# Designing a minibinder against a Pseudomonas Xre-like antitoxin protein

The target is an antitoxin Xre-like helix-turn-helix domain-containing protein from Pseudomonas, and the sequence used may be just one domain of it. The binding site is mostly helical, mixing nonpolar patches with arginines and other polar side chains.

Target sequence: MATLATVRPARDLSKEQGVTGLRAALNILDKWQASSEQACRILRISRSTYTRARQRDPAWSVGLDTDQLQRISMVLNIHAALRLLFDNPDNVYGFPAMANHNAFFNGRAPLEIMAQGDMISLYETYRRIDALRGAQW

Starting binder, 75 residues: MKKEISEEQAQEIINYLKILKSLGLLEDLDLEKVIKELQELVKKPGKDSIKEVKDFLKKNGLKEEAEIFLGSDDQ

Backbone model:
Amino acid sequence: MATLATVRPARDLSKEQGVTGLRAALNILDKWQASSEQACRILRISRSTYTRARQRDPAWSVGLDTDQLQRISMVLNIHAALRLLFDNPDNVYGFPAMANHNAFFNGRAPLEIMAQGDMISLYETYRRIDALRGAQW
Amino acid sequence: MKKEISEEQAQEIINYLKILKSLGLLEDLDLEKVIKELQELVKKPGKDSIKEVKDFLKKNGLKEEAEIFLGSDDQ
Repeated sequence: MATLATVRPARDLSKEQGVTGLRAALNILDKWQASSEQACRILRISRSTYTRARQRDPAWSVGLDTDQLQRISMVLNIHAALRLLFDNPDNVYGFPAMANHNAFFNGRAPLEIMAQGDMISLYETYRRIDALRGAQW
Repeated sequence: MKKEISEEQAQEIINYLKILKSLGLLEDLDLEKVIKELQELVKKPGKDSIKEVKDFLKKNGLKEEAEIFLGSDDQ
């Protein structure tokens, strides 16, 4: 059996890791000042799932589909990109809530674009933030 | 009042660091080493073990990760 079968693709958050990943993503979204409605749209979770995840009951589990796991992964990727981009935590957590005049954001906050609810908006937000780390200008 | 880190809190942080490693995030950090050291640290909980874990994570460039799981108790 080749070890390549264990290489994790971009969506490789496992279902067992789903609750931990979900709670981390929700904590990050809180620090970005996302409303509960925005958080639910970004992650495509129900209000019930949002509430239960935040109760931190160790016995609670949830079945997350591939799309939801990918959205959680994107939030974690954006957070990681922001912390590499900014030394000051005020910027790590403030940047997504601030109006941004870069052409892609066009005066909207990155969080507003993420909260449109489609995966492409979330992914494109990640790409634009990641590009600021000194990839291509 | 300081409190001891619970087994659930410690495992959740360890699981999150494993997620970051599996996603290839924070590659400039040796997350495998950090995870192993954190696992040893939480086997011997002290009366201020939340502070000890936060300090350990900050020292290893994981301050933001510590705040995700341990800083939310400030509310």

Every structure and outcome here is computed, and none comes from a binding measurement.

The binder meets the site with helix 1, helix 4 and nearby loops. At each step, a script makes one change to the incumbent, the best design so far, and the variant is compared with that incumbent.

Step 1. E12L replaces a glutamate on binder helix 1 that rests against target T20 and forms salt bridges with target R23 and R56. Predicted binding is greatly reduced, and the starting design stays. The variant cannot be placed reliably on the target. Leucine has no charge to offer the arginines, which probably explains the loss.

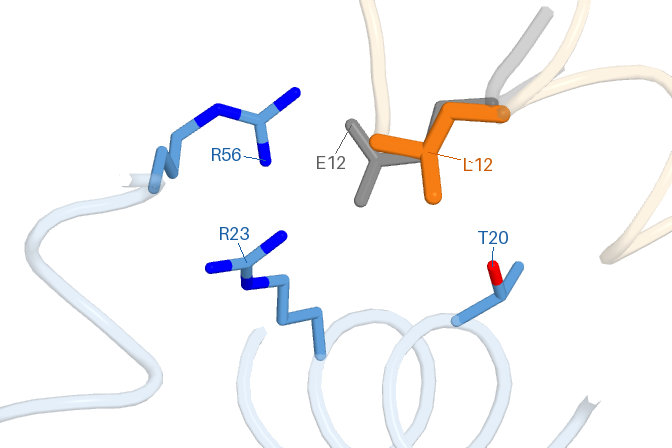
E12L overlaid on the earlier pose beside target T20, R23 and R56, with the old side chain gray, the new one orange and target residues blue. In every panel, a dashed line is a polar contact in that particular model; the discussion ignores those that don't recur across predictions.

Step 2. E64Q turns an acid on binder helix 4 into an amide, at a position that lies against target Y93 and hydrogen-bonds to it. Predicted binding is weaker, so the change is dropped. Glutamine keeps the hydrogen bond and touches target R83, but binder N15 loses target T20 and binder F69 loses target A24. A charged carboxylate may be the better partner for the tyrosine hydroxyl.

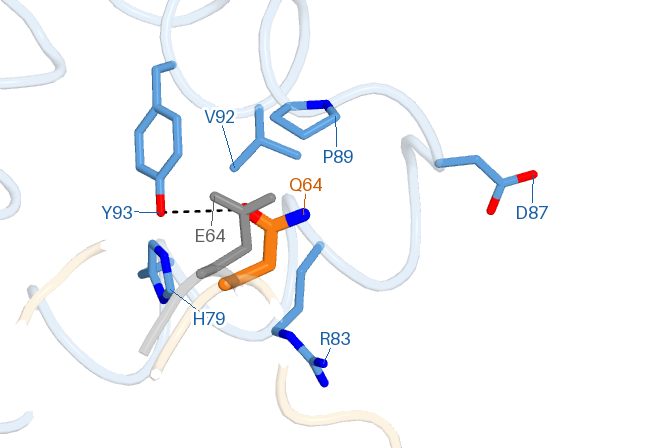
E64Q with nearby target residues, including H79, R83 and Y93.

Step 3. I19K puts a lysine on binder helix 1, where isoleucine nestles against target L13, Q17 and T20. Predicted affinity decreases sharply, and the incumbent holds. No dependable binding arrangement emerges. Isoleucine likely supplies close nonpolar packing, whereas lysine brings a charge that is costly to shield from water.

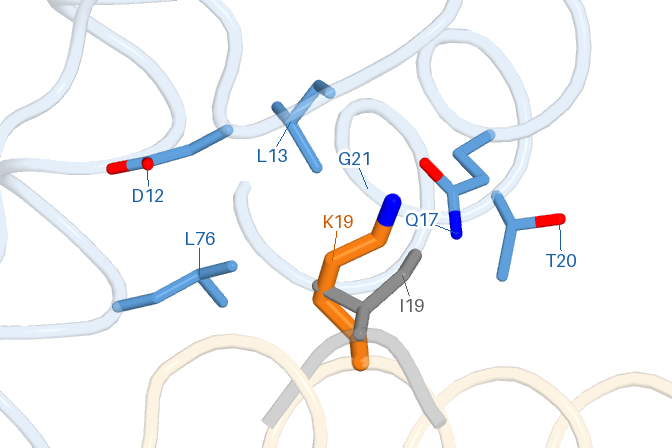
I19K among target residues including L13, Q17 and T20.

Step 4. L62N swaps a leucine on binder helix 4 that only grazes target R83 for a polar asparagine. Predicted binding is essentially unchanged, and the incumbent is retained. Asparagine makes no consistent contact with the target, while small gains and losses appear elsewhere. This position seems to contribute little to the interface.

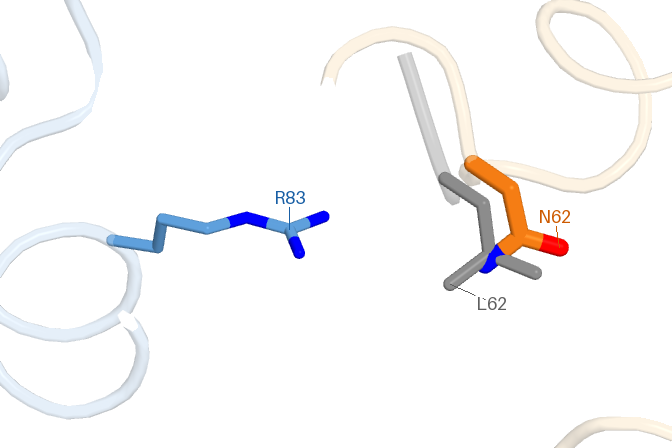
L62N near target R83.

Step 5. E65I removes a glutamate on binder helix 4 that lies along target R83 and forms a salt bridge with it. Predicted binding is much weaker, and the change is discarded. The modelled complex is too uncertain to read contacts from. Isoleucine could cover part of an arginine's side chain but cannot pair with its charge, so the salt bridge is the likely missing piece.

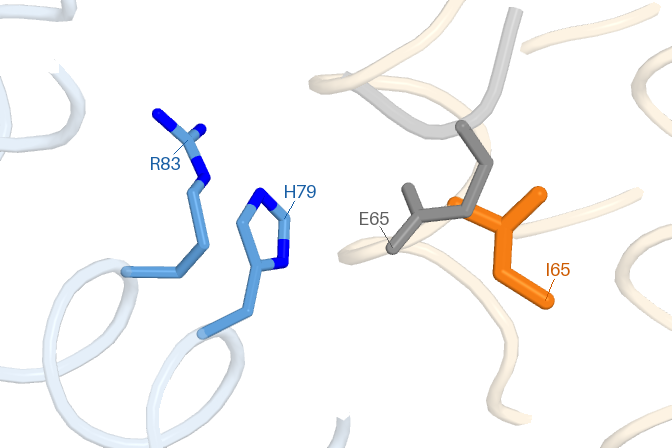
E65I beside target H79 and R83.

Step 6. L23W enlarges a leucine on binder helix 1 that just brushes target S73 and L76. Predicted binding is improved, and this variant becomes the incumbent. Tryptophan spreads across target R11, D12, L13 and L76, with hydrogen bonds to R11 and to the backbone of D12. Binder L25 loses its packing against target L76, N77 and A80. The broad indole ring appears to fill space that leucine left unused, enough to outweigh that loss.

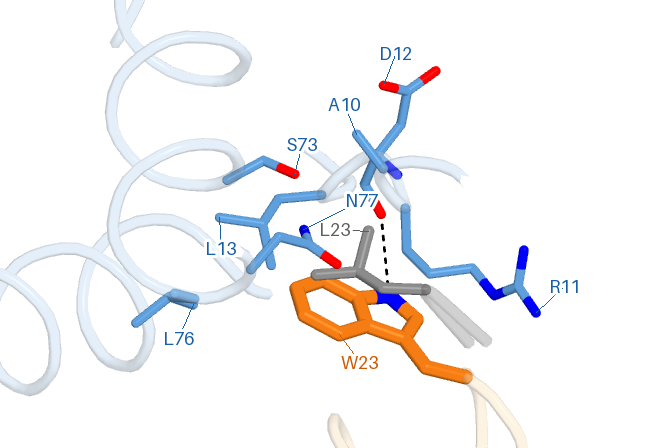
L23W with target residues including R11, D12, L13, S73 and L76.

Step 7. E12F tries an aromatic ring in place of the binder glutamate, which now leans on target R23. Predicted affinity decreases steeply, so the glutamate stays. Phenylalanine does touch target T20 and R23, but binder W23 loses its hydrogen bond to target D12, and binder E67 loses packing with target K31 and Y93. Nonpolar contact seems a poor substitute for an acid near these arginines.

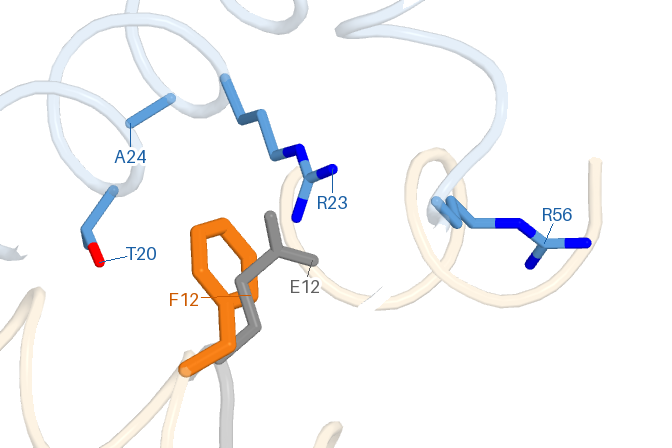
E12F beside target T20, R23, A24 and R56.

Step 8. G61W adds a large side chain to a binder loop glycine that has only marginal contact with target R83. Predicted binding is reduced, and the change is set aside. The new residue hydrogen-bonds to R83 through its backbone, but its ring finds no partner, and binder I68 loses target H79. The contacts do not clearly explain the result, though the loop may need glycine's flexibility.

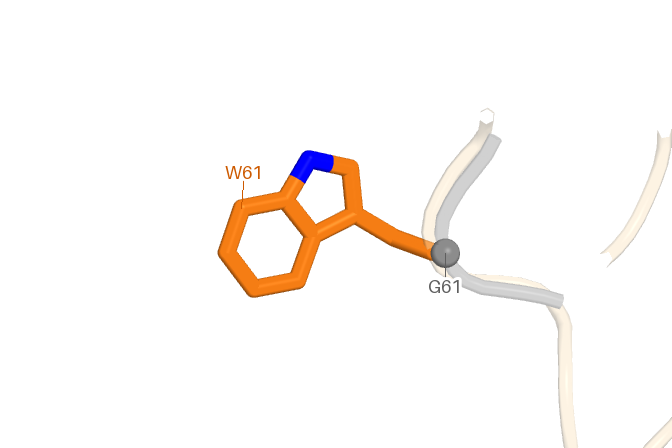
G61W, with no target residue close enough to be drawn.

Step 9. D28F replaces a binder loop aspartate that has no lasting contact with the target. The result is weaker predicted binding, and the incumbent stands. Phenylalanine reaches target L84, and other contacts appear, but binder E12 loses packing with target R23, binder E67 with target K31, and binder W23 its hydrogen bond to target D12. The added nonpolar contact may come at the cost of a shifted fit.

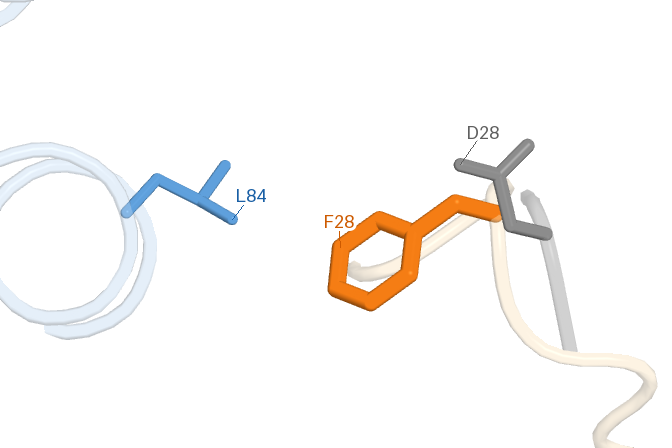
D28F beside target L84, with the old binder overlaid on the new pose.

Step 10. E65K reverses the charge of the binder residue that forms a salt bridge with target R83. Predicted binding is drastically reduced, and glutamate is kept. The variant has no trustworthy placement on the target. Lysine would be expected to repel the arginine, and since neutral isoleucine also fares badly, this position appears to need a negative charge.

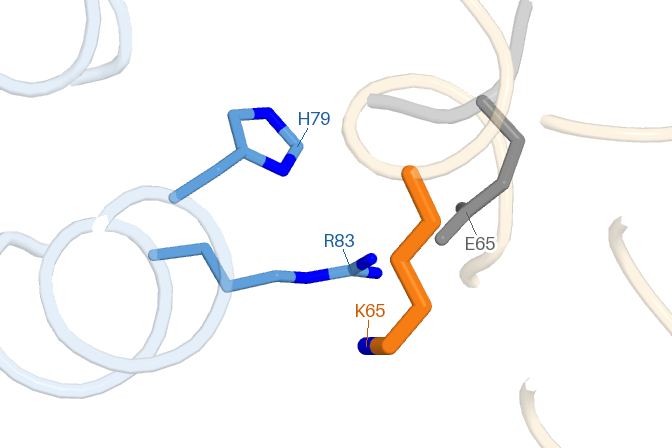
E65K overlaid on the earlier pose near target H79 and R83.

Step 11. Y16F strips the hydroxyl from a tyrosine on binder helix 1 that sits against target A24 and L76. Predicted affinity decreases by a wide margin, so tyrosine remains. Phenylalanine touches the same target residues, while binder E12 loses packing with target R23 and binder I68 trades target Y93 for N27. The hydroxyl seems to matter, but these contacts do not reveal why.

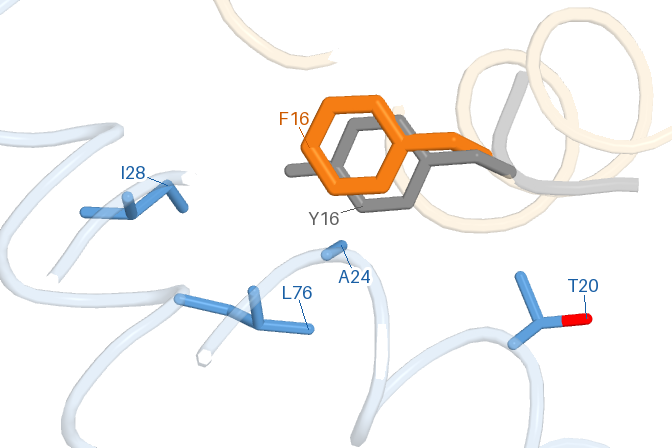
Y16F among target T20, A24, I28 and L76.

Step 12. E67K makes a glutamate on binder helix 4 positive; the original touches target K31 and Y93 and forms a salt bridge with K31. Predicted binding is far weaker, and the change is not kept. Where the variant would sit is unclear. Exchanging an attractive charge pair for two neighboring lysines is the probable cause.

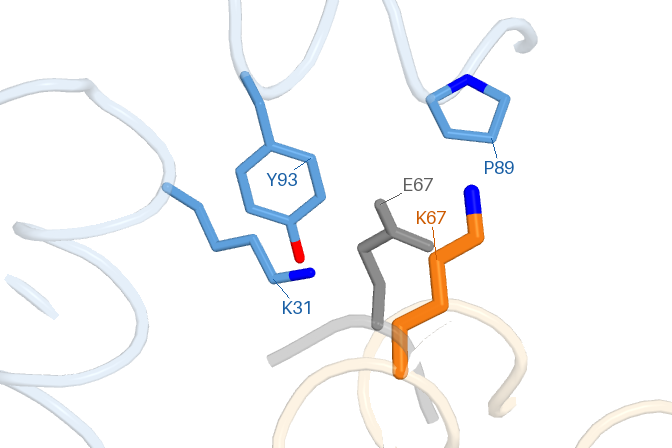
E67K near target K31, P89 and Y93.

Step 13. E12A trims the binder glutamate lying against target R23 down to a methyl group. Predicted binding is severely reduced, leaving the incumbent in place. No reliable complex is obtained. Alanine is unlikely to crowd anything, so the result suggests that leucine and phenylalanine also suffer from the missing acid, rather than from bulk alone.

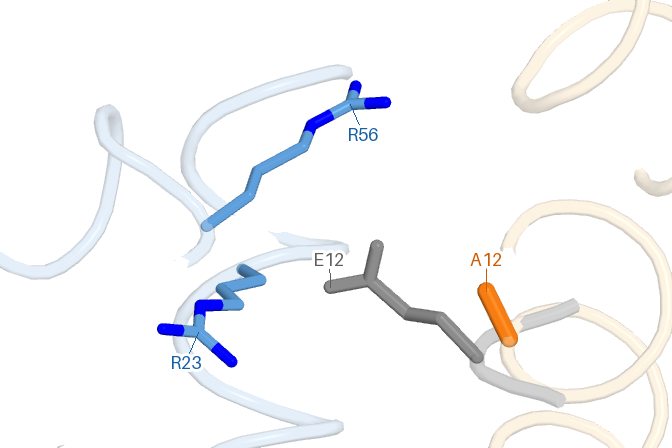
E12A beside target R23 and R56.

Step 14. L25I moves the branch point of a binder loop leucine that now only skims target A80. Predicted affinity increases, and the new incumbent carries L23W + L25I. Isoleucine settles against target L76 and N77, and binder N15 gains a hydrogen bond to target E16. Binder W23 reaches target L69 but loses its hydrogen bond to target D12. Branching nearer the backbone may fit this surface better with the tryptophan present.

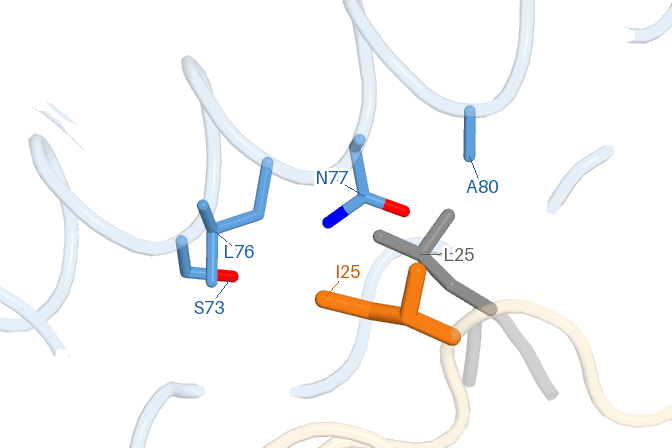
L25I near target S73, L76, N77 and A80, with the old binder overlaid on the new pose.

Step 15. F69M puts a flexible chain on binder helix 4 in place of a ring that makes only glancing contact with target A24. Predicted binding is stronger, and the incumbent becomes L23W + L25I + F69M. Methionine fits against A24, binder E12 regains its salt bridge with target R23, and binder I68 adds target K31 and Y93. Although binder E64 loses some packing, the slimmer side chain plausibly lets the helix seat better.

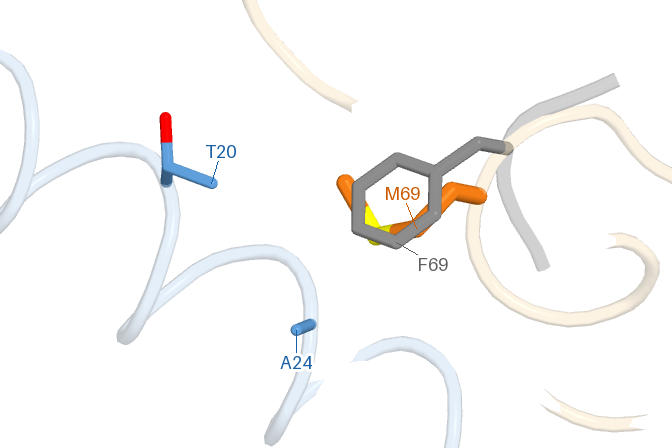
F69M beside target T20 and A24.

Step 16. I25L restores the original leucine in the binder loop, where isoleucine contacts target L76 and N77. Predicted affinity decreases dramatically, so isoleucine stays. Leucine again only skims target A80. Binder E12 loses its salt bridge with target R56, binder N15 its hydrogen bond to target E16, and binder Y16 its contact with target L76. Because the two side chains are isomers, the preference likely comes down to shape.

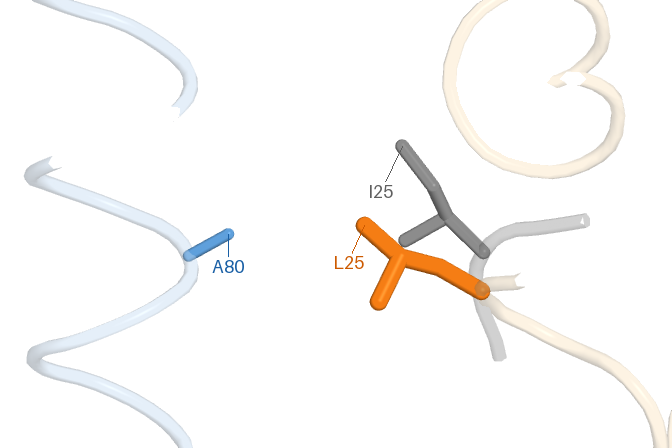
I25L near target A80, with the old binder overlaid on the new pose.

Step 17. M69Y installs a tyrosine where the binder methionine rests on target A24. Predicted binding is much weaker, and methionine is retained. The ring hardly reaches target A24 and N27. Binder E12 loses its salt bridge with target R23, binder I19 leaves target L13, and binder W23 loses its hydrogen bond to the target R11 backbone. As with phenylalanine, a rigid ring seems to fit here less well than a flexible chain.

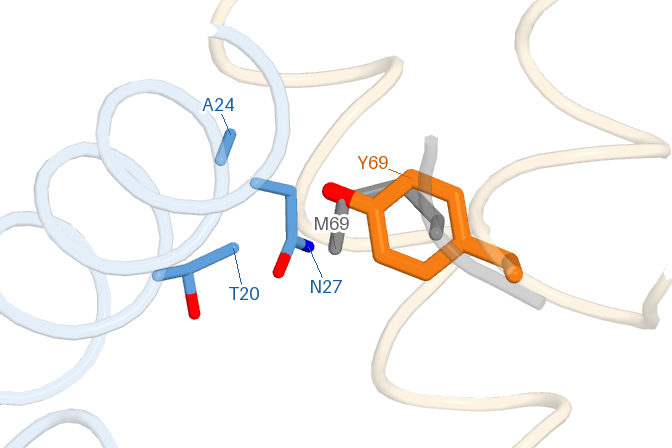
M69Y near target T20, A24 and N27.

Step 18. E12L is applied to the current incumbent, whose glutamate forms salt bridges with target R23 and R56. Predicted binding is reduced, though less drastically than in step 1, and the change is dropped. Leucine only brushes target T20, binder I19 loses target L13, and binder W23 loses its hydrogen bond to target R11. The accumulated changes may cushion the loss, but the acid still appears preferable.

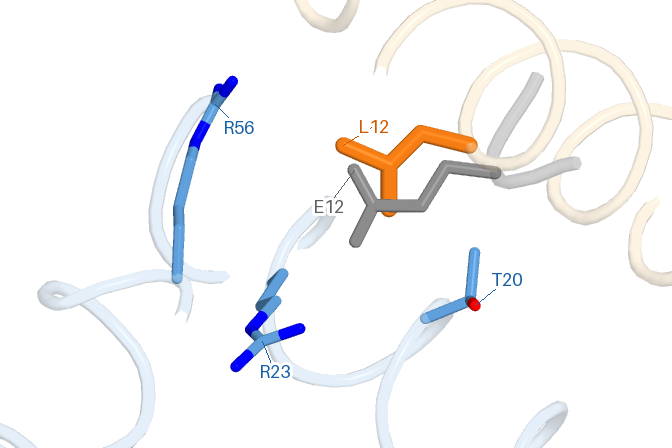
E12L beside target T20, R23 and R56.

The best design overall carries L23W + L25I + F69M. Its predicted binding is far stronger than that of the starting design, and its interface is modelled with confidence.

Final binder sequence: MKKEISEEQAQEIINYLKILKSWGILEDLDLEKVIKELQELVKKPGKDSIKEVKDFLKKNGLKEEAEIMLGSDDQ

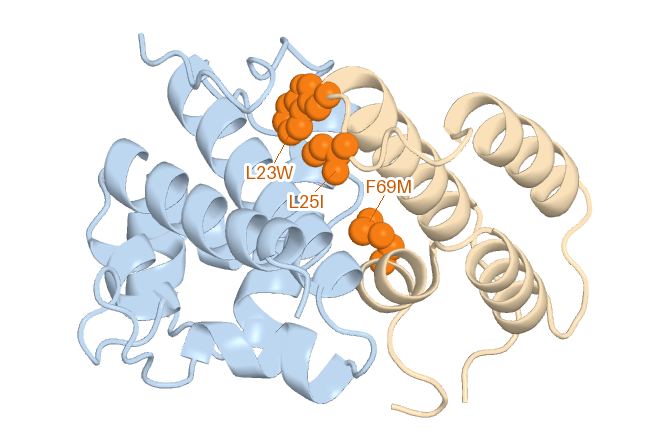
The whole final complex, with the target pale blue, the binder pale orange and side chains that differ from the start shown as orange spheres.

The predictions favor a binder that meets this target's positive charges with acids: binder E12 for target R23 and R56, binder E65 for target R83, and binder E67 near target K31, although that last salt bridge is absent from the final model. Glutamate is also preferred over glutamine at binder position 64, facing target Y93.

Elsewhere, they favor well-fitted, largely nonpolar side chains. On the binder, that means a broad tryptophan at 23 between the target's R11 loop and L76, isoleucine at 19 against target L13, and isoleucine at 25 against target L76 and N77. Binder Y16 and a flexible methionine at 69 cover target A24. Binder I68 and L26 also pack extensively in the final model, but neither is tested.

The predictions argue against neutralizing or reversing those acids, putting lysine at binder position 19, removing the hydroxyl from binder Y16, or placing a ring at binder position 69. Aromatic additions at binder loop positions 28 and 61 also reduce predicted binding, so extra bulk seems useful only where it fits without disturbing the rest of the interface.